# Antibody substitutions against NlpE

The target is copper resistance protein NlpE, from Bacteroidia.

Target sequence: MKQKLFLPILLIAVLFSACKKESTNDKQSEHSDSVIAVIHGSDSTTTAKTTIDWEGEYKGILPCEDCDGMEISLTLNFDYTFSQSISYIGKGGPYESQGNFEWGGSENIIVLKFEDGSQAKYLVSEEMITLLDENGERQGDEYVLRK

Starting design, an antibody Fv with chains VH and VL, each numbered sequentially as shown: VH: EVQLVQSGPELKKPGASVKVSCKASGYTPFSYSMNWVRQAPGQGLEWMGWIPDPDDPPTYADDFKGRFVFSLDTSVSTAYLQISSLKAEDTAVYYCERIFFMSNWGQGTLVTVSS VL: DIQVTQSPSSLSASVGDRVTITCITSTDEEYLANWYQQKPGKVPKLLISGTKNLQPGVPSRFSGSGSGTDFTLTISSLQPEDVATYYCLQYNRSSRTFGQGTKVEIK

Computed backbone of the complex, before any changes:
Amino acid sequence: MKQKLFLPILLIAVLFSACKKESTNDKQSEHSDSVIAVIHGSDSTTTAKTTIDWEGEYKGILPCEDCDGMEISLTLNFDYTFSQSISYIGKGGPYESQGNFEWGGSENIIVLKFEDGSQAKYLVSEEMITLLDENGERQGDEYVLRK
Amino acid sequence: EVQLVQSGPELKKPGASVKVSCKASGYTPFSYSMNWVRQAPGQGLEWMGWIPDPDDPPTYADDFKGRFVFSLDTSVSTAYLQISSLKAEDTAVYYCERIFFMSNWGQGTLVTVSS
Amino acid sequence: DIQVTQSPSSLSASVGDRVTITCITSTDEEYLANWYQQKPGKVPKLLISGTKNLQPGVPSRFSGSGSGTDFTLTISSLQPEDVATYYCLQYNRSSRTFGQGTKVEIK
């Protein structure tokens, strides 16, 4: 599967510098490559999970290859559930979905797990979340949902 | 446009192995679950299992534990199904399917196992 | 693995008839259902996702309903191009199972 790279407007990670590192071998990601420059949190208590007010509703319009955009409303709940409303501009919607999410990326990334088996990875920062590609890489500023 | 293109038909003898590829193209804004579905001649669809995410291990339906192996190579956007120790009853069309709120199917790969 | 039963396994109806196909699982877990159409010699096509979400480009005569373990696909006015085999897929995060299929023909 090949992803098109949209323009990489580099958002400087909201902080810092740390490496994600030591996962267990069995669940070692095949994708543990150079995303480690994202958010540094070498202190175990300074991560997006622990320091950012991430609960709430995020909105935005994300790029869509086969439509004029994806209008998304995504709500993250403190119990690690989410709900999403998505409309494909010019195609159809809204479509409602829900699921649970897990923290990854040393507690700076959330992985949304939808009931249909699809997943989405977002980098969490102050008042916004940024959609990552399948490899956990940033895709540009147009991939942001904001509170 | 998202597309899944599978490798061509295979004719094999019992006991051989086969590896079916499923290459994804087009932009997809979300991570992938890649499903494999079998359809024997004249029969219905069978869900074989999936890889829910590139970082997760594969899950297999009960009848497909053992000789069937799923893998992903995200560097070339390609999923693989390998079947070892082929049997005549493995003769079927094998589909890959990916769901991102909208479903994409590969065109199917006919694997024929005959002595 | 769960067992999903579609009913009927085949049916024959006239153009314009209302057609219903049911899909029932054997467990008491809660599921969602997708509905697929497969025409002879073609790959399956998703019609309805998440029980009732009509996919883009699918005619509005198709609808889905149900909850829990009991789901229905309805074709409100059968058309000649609807001759196909229809499959439900019941799913949640932990399991997925196709029904055995329903062949729909025109009388």

Every verdict on binding below rests on a computed estimate of the interface, and the structures are modelled too; nothing here has been measured.

## Round 1: VH positions 26 and 100

Q: How does combining G to Q at position 26 with F to W at position 100, both in VH, alter the way the binder recognises the target?

A: Predicted recognition is about unchanged, so the running best stays as it is. G26, in CDR-H1, only grazes the target's E65, and Q26 does the same. F100, in CDR-H3, lightly meets the target's Y88 and S118; W100 lightly meets S118 and Q119. The pose shifts, costing VH S31 its contacts with Q119 and S33 its hydrogen bond to the backbone of G117, while VH V2 gains packing against E65. A likely reading is that swapping one aromatic for a larger one matters little where the side chain has only a marginal role.

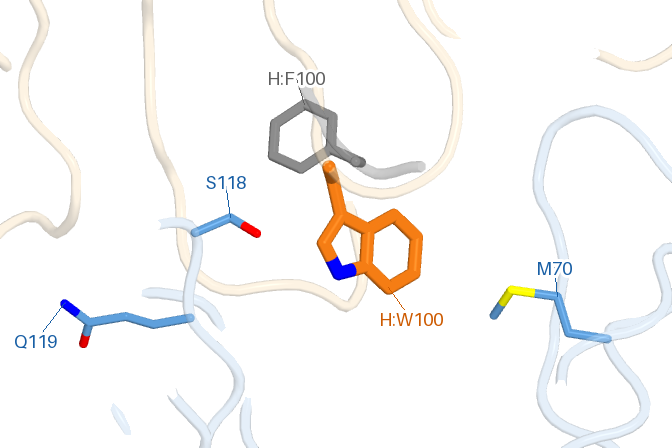
F to W at position 100 of VH, with the old side chain in gray, the new one in orange and target residues M70, S118 and Q119 in blue. Each close-up shows one of several predicted models, with close polar atoms joined by dashes; a bond that most other predictions lack is treated as absent in the text.

## Round 2: VH position 52 and VL position 93

Q: Would the variant with P to G at position 52 of VH and R to D at position 93 of VL be preferred over the running best for engaging the target?

A: No, the running best is predicted to bind better, and it is kept. P52, in CDR-H2, makes a backbone hydrogen bond to the target's Q119. R93, in CDR-L3, lies against K113 despite their like charges, and its side chain hydrogen-bonds to the backbone of F114. Neither G52 nor D93 can be placed reliably in the model. On charge alone, D might seem the better neighbour for K113, but that expectation isn't borne out here. The two substitutions came together, so the loss can't be assigned to either.

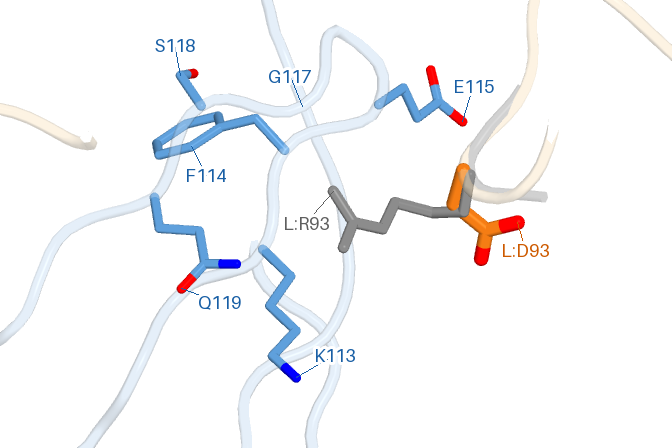
R to D at position 93 of VL, laid onto the earlier design's pose, with target residues K113, F114, E115, G117, S118 and Q119.

## Round 3: VH positions 26 and 30

Q: Predict the outcome of G to A at position 26 and F to N at position 30, both in VH, on complex formation with the target.

A: Complex formation is predicted to be strongly disfavoured, and the running best stands. Both residues sit in CDR-H1. G26 has only a slight contact with the target's E65, whereas F30 nestles against M70, A120 and L131, an apolar patch. Neither A26 nor N30 has a dependable modelled position. A polar N is probably a poor replacement for an aromatic ring on such a greasy surface, though the pair was tested together and G to A may contribute.

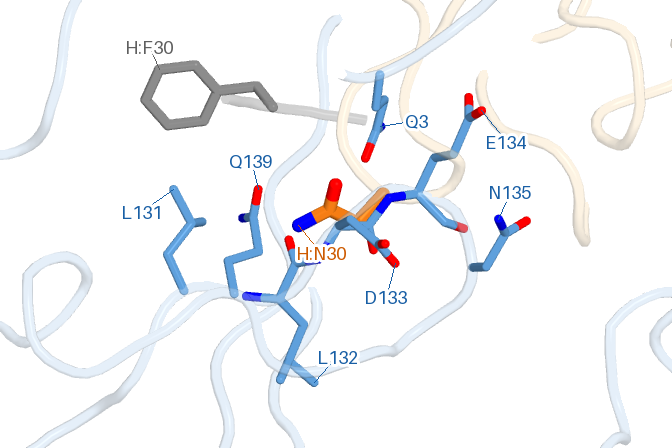
F to N at position 30 of VH, laid onto the earlier design's pose, with target residues Q3, L131, L132, D133, E134, N135 and Q139.

## Round 4: VH position 101

Q: Gain, loss or no change from F to P at position 101 of VH?

A: A predicted loss, so the running best is unchanged. F101, in CDR-H3, stacks its bulk against the target's F114. With P101, the model gives no trustworthy placement. This substitution is made alone, so the drop belongs to it. The likely reason is that proline is smaller and lacks the aromatic ring that F101 sets against F114.

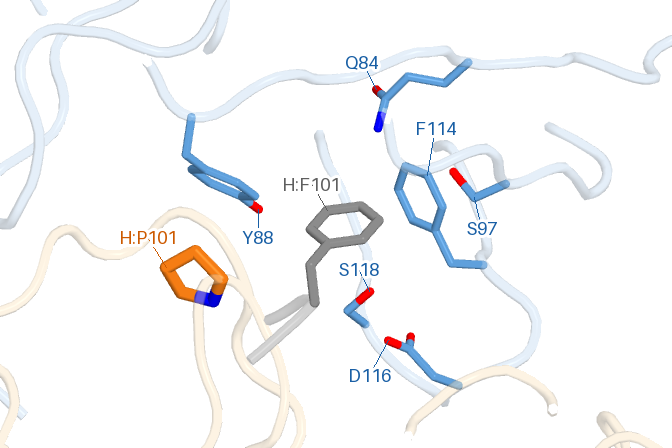
F to P at position 101 of VH, laid onto the earlier design's pose, with target residues Q84, Y88, S97, F114, D116 and S118.

## Round 5: VH position 33 and VL position 96

Q: Is the variant with S to T at position 33 of VH and R to K at position 96 of VL predicted to strengthen or weaken binding to the target?

A: Predicted to strengthen it, and the variant becomes the running best. S33, in CDR-H1, uses its side chain to hydrogen-bond to the backbone of the target's G117; T33 instead rests against G117. In CDR-L3, R96 hydrogen-bonds to the backbone of E115 and D116, and K96 keeps only the D116 bond. The pose shifts: VH W50 now also meets D116 and F101 reaches K91, while P52 loses its bond to Q119. The extra methyl of T may suit packing at G117, and K preserves the positive charge, but the pair shares the credit.

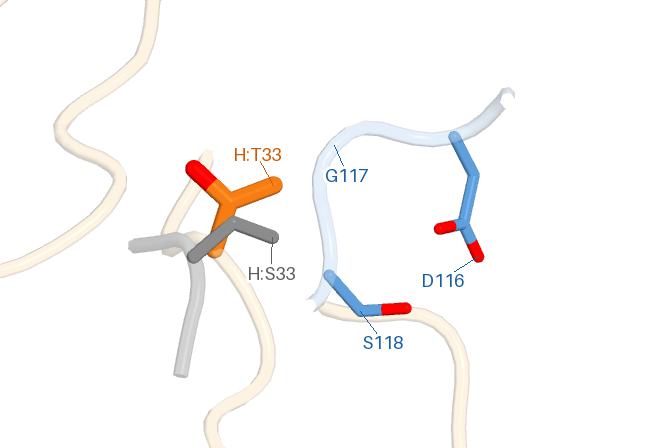
S to T at position 33 of VH, with target residues D116, G117 and S118.

## Round 6: VH position 101 and VL position 32

Q: Is the variant with F to P at position 101 of VH and L to A at position 32 of VL an improvement over the running best for binding the target?

A: No, it's predicted to be on par, and the running best is retained. F101 now lies against the target's Y88 and K91. P101 touches M70 and Y88 and adds a backbone hydrogen bond to Y88. In CDR-L1, L32 covers part of E115, a contact the smaller A32 doesn't hold. The pose moves, and VH F30 gains contacts with L62 and M70. These new contacts may offset what is lost, but the paired test can't show how each substitution fares alone.

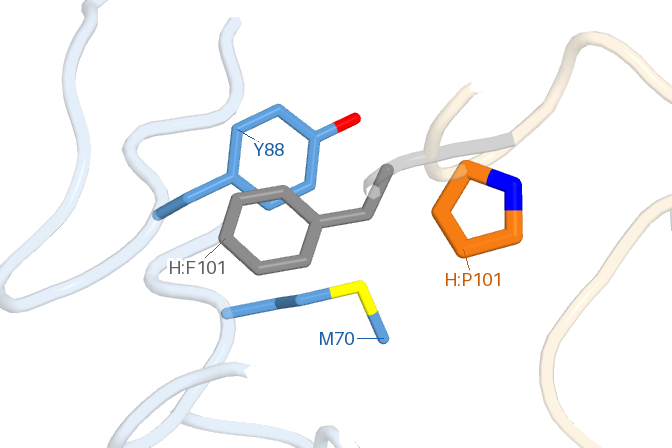
F to P at position 101 of VH, with the old binder laid onto the new pose and target residues M70 and Y88.

## Round 7: VH position 102 and VL position 93

Q: How does combining M to I at position 102 of VH with R to P at position 93 of VL alter the way the binder recognises the target?

A: Predicted recognition worsens, and the running best holds. M102, in CDR-H3, just reaches the target's D66; I102 has no lasting contact. R93 now has only light contact with K113, F114 and E115, while P93 settles against E115. Elsewhere, VH S31 loses Q119 and T33 loses G117, although VH D53 gains a salt bridge with K121. Proline's side chain can't hydrogen-bond, a plausible handicap beside exposed target backbone, but the contacts don't settle which substitution is to blame.

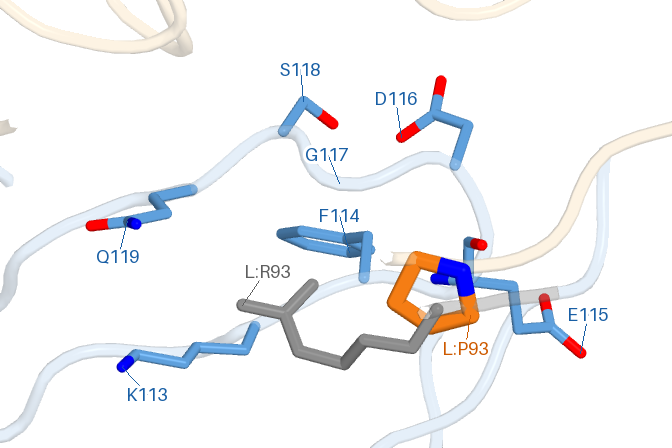
R to P at position 93 of VL, with target residues K113, F114, E115, D116, G117, S118 and Q119.

## Round 8: VH position 52 and VL position 93

Q: Would the variant with P to N at position 52 of VH and R to Q at position 93 of VL be preferred over the running best for engaging the target?

A: Yes, it's predicted to bind better, and it becomes the running best. P52 has only faint contact with the target's G117 and Q119; N52 hydrogen-bonds through its side chain to the backbone of G117 and lies against Q119. Q93 hydrogen-bonds to N100 and to the backbone of K113 and F114, and pairs backbone to backbone with E115. VH S31 and T33 lose the same contacts as in round 7, so those losses alone don't decide an outcome. Neutral, polar Q probably suits this stretch by bonding without placing a positive charge near K113. N52 may also help; the two aren't separated.

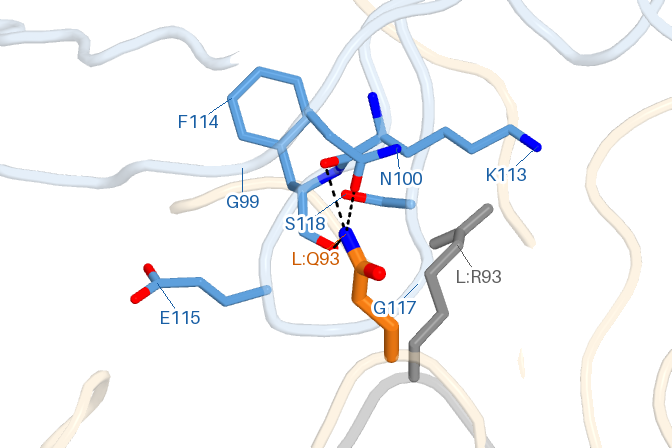
R to Q at position 93 of VL, with target residues G99, N100, K113, F114, E115, G117 and S118.

## Round 9: VH position 32

Q: Predict the outcome of Y to F at position 32 of VH on complex formation with the target.

A: Complex formation is predicted to be about unaffected, so the running best carries on. Y32, in CDR-H1, leans on the target's E134, and F32 does likewise. The pose shifts a little, and VH P29 gains a backbone hydrogen bond to Q139. The two side chains differ only by a hydroxyl, which seems dispensable here, since the aromatic ring keeps the contact without it.

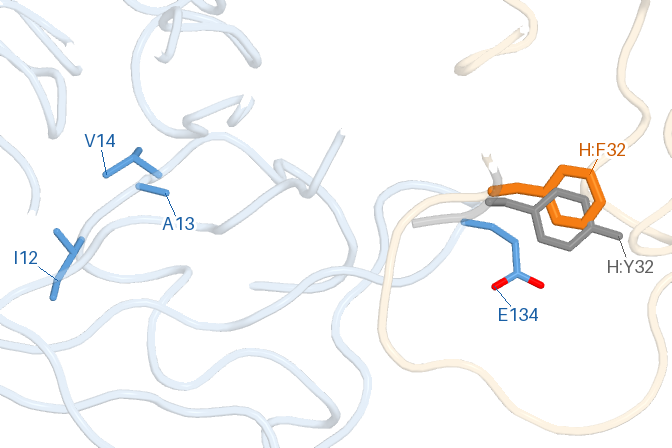
Y to F at position 32 of VH, with target residues I12, A13, V14 and E134.

## Round 10: VH position 52

Q: Gain, loss or no change from N to M at position 52 of VH?

A: A predicted gain, and the variant becomes the running best. N52 hydrogen-bonds to the backbone of the target's G117 and touches Q119. M52 gives up that bond and lies across S118 and Q119. With the shift in pose, VH S31 regains its backbone pairing with Q119 and F30 meets F114, while Y27 loses its hydrogen bond to Y143. As the only substitution, M earns the credit. Its longer, apolar side chain probably gives broader packing that outweighs the lost bond.

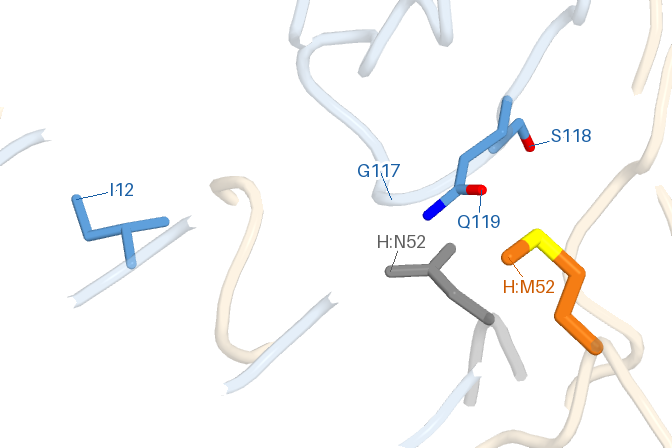
N to M at position 52 of VH, with target residues I12, G117, S118 and Q119.

## Round 11: VH positions 33 and 100

Q: Is the variant with T to S at position 33 and F to I at position 100, both in VH, predicted to strengthen or weaken binding to the target?

A: Predicted to weaken it greatly, so the running best remains. T33 packs against the target's G117 and makes a backbone hydrogen bond to S118; S33 has only a side-chain hydrogen bond to S118. F100 brushes D66 and Y88, and I100 keeps no stable contact. VH W50 also loses D116, F101 loses K91 and VL Q93 loses its packing on F114. Losing the methyl of T and the ring of F may both hurt, but their shares can't be told apart.

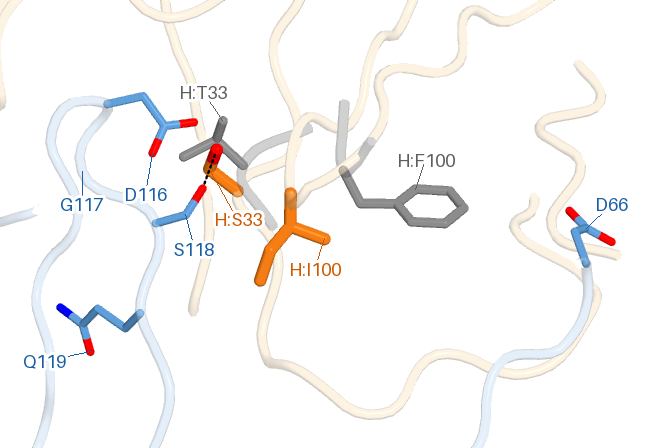
T to S at position 33 and F to I at position 100 of VH, with target residues D66, D116, G117, S118 and Q119.

## Round 12: VH positions 56 and 101

Q: Is the variant with D to E at position 56 and F to P at position 101, both in VH, an improvement over the running best for binding the target?

A: No, it's a predicted step backward, and the running best is kept. D56, in CDR-H2, has no firm contact with the target, and neither does E56, which carries the same charge. F101 lies against Y88 and K91; P101 keeps Y88, adding a backbone hydrogen bond to it, but loses K91. VH Y27 also gives up its packing on E65 and Y143. The smaller, ringless P is the likelier cause, though the pairing leaves some doubt.

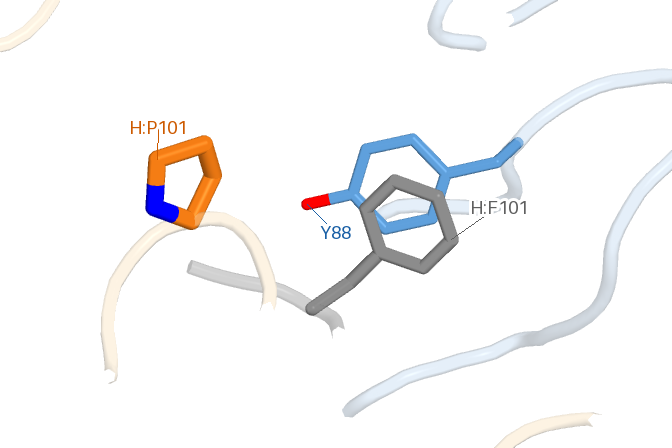
F to P at position 101 of VH, with the old binder laid onto the new pose and target residue Y88.

## Round 13: VH positions 101 and 102

Q: How does combining F to P at position 101 with M to R at position 102, both in VH, alter the way the binder recognises the target?

A: Predicted recognition worsens, and the running best stays. P101 has only glancing contact with the target's I86, Y88 and Y95, in place of F101's packing on Y88 and K91. M102 has no firm contact, whereas R102 forms a salt bridge with D66 and lies against Y88 and Y95. Even so, VH E1 loses its backbone bond to E65, and VL N53 loses Y95. The new charge pairing evidently doesn't make up for the rest, though the contacts don't show which substitution costs more.

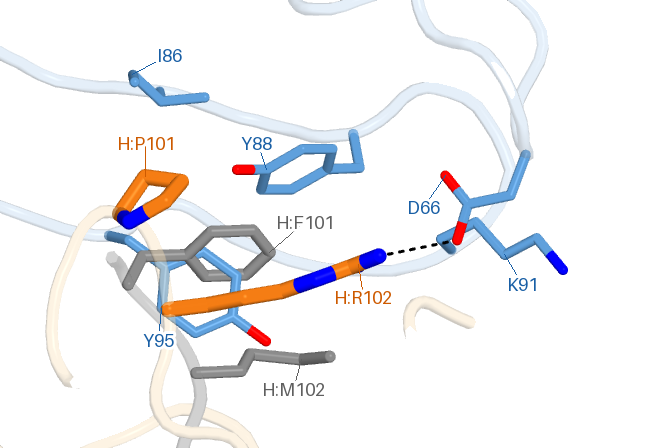
F to P at position 101 and M to R at position 102 of VH, with the old binder laid onto the new pose and target residues D66, I86, Y88, K91 and Y95.

## Round 14: VH position 50

Q: Would the W to G variant at position 50 of VH be preferred over the running best for engaging the target?

A: No, the running best is predicted to bind far better, and it stands. W50, in CDR-H2, covers the target's D116 and G117; G50 has no side chain to do so and holds no firm contact. VH F30 also loses I86 and F114, and T33 loses G117. New contacts from F100, F101 and M102 don't compensate. This substitution is made alone, so the large loss is its own, probably because the broad aromatic surface is gone.

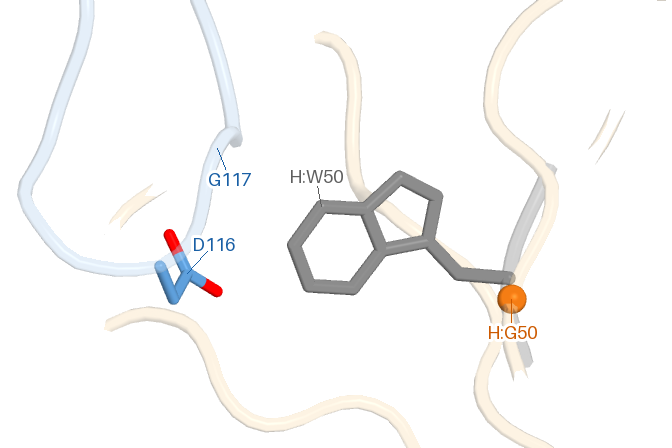
W to G at position 50 of VH, with target residues D116 and G117.

## The final design

The overall best is the round 10 variant, predicted to bind far better than the starting design. It carries T33 and M52 in VH, and Q93 and K96 in VL.

Final design: VH: EVQLVQSGPELKKPGASVKVSCKASGYTPFSYTMNWVRQAPGQGLEWMGWIMDPDDPPTYADDFKGRFVFSLDTSVSTAYLQISSLKAEDTAVYYCERIFFMSNWGQGTLVTVSS VL: DIQVTQSPSSLSASVGDRVTITCITSTDEEYLANWYQQKPGKVPKLLISGTKNLQPGVPSRFSGSGSGTDFTLTISSLQPEDVATYYCLQYNQSSKTFGQGTKVEIK

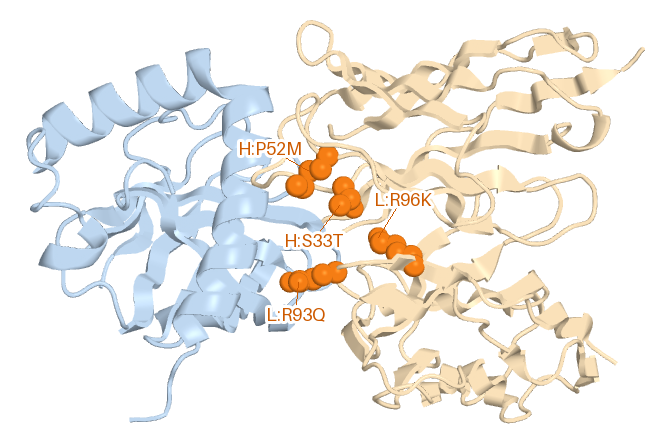
The whole final complex, with the target in pale blue, the binder in pale orange and the side chains that differ from the start as orange spheres.

## What this target wants from a binder

The predictions favor large aromatic side chains in the middle of VH. W50 over D116 and G117 has the clearest support, because removing it alone is very costly. F101 is also worth keeping: P is worse alone and in two of its three pairings, and merely level in the other. F30 suits the apolar patch around M70, A120 and L131, though its one test was shared. At position 32, Y and F serve equally well.

At position 52, M is favored over N for lying along S118 and Q119, while G fared badly in a shared test. At position 33, T looks better than S beside G117, but both comparisons came with a second substitution. In VL, the predictions favor a neutral, hydrogen-bonding Q at position 93, near N100 and the backbone from K113 to E115; D and P did worse, always in pairs. K at position 96 is acceptable, its own effect unknown.

What to avoid, on these predictions, is trimming the aromatic residues that cover the target, or counting on one new salt bridge to repay lost packing.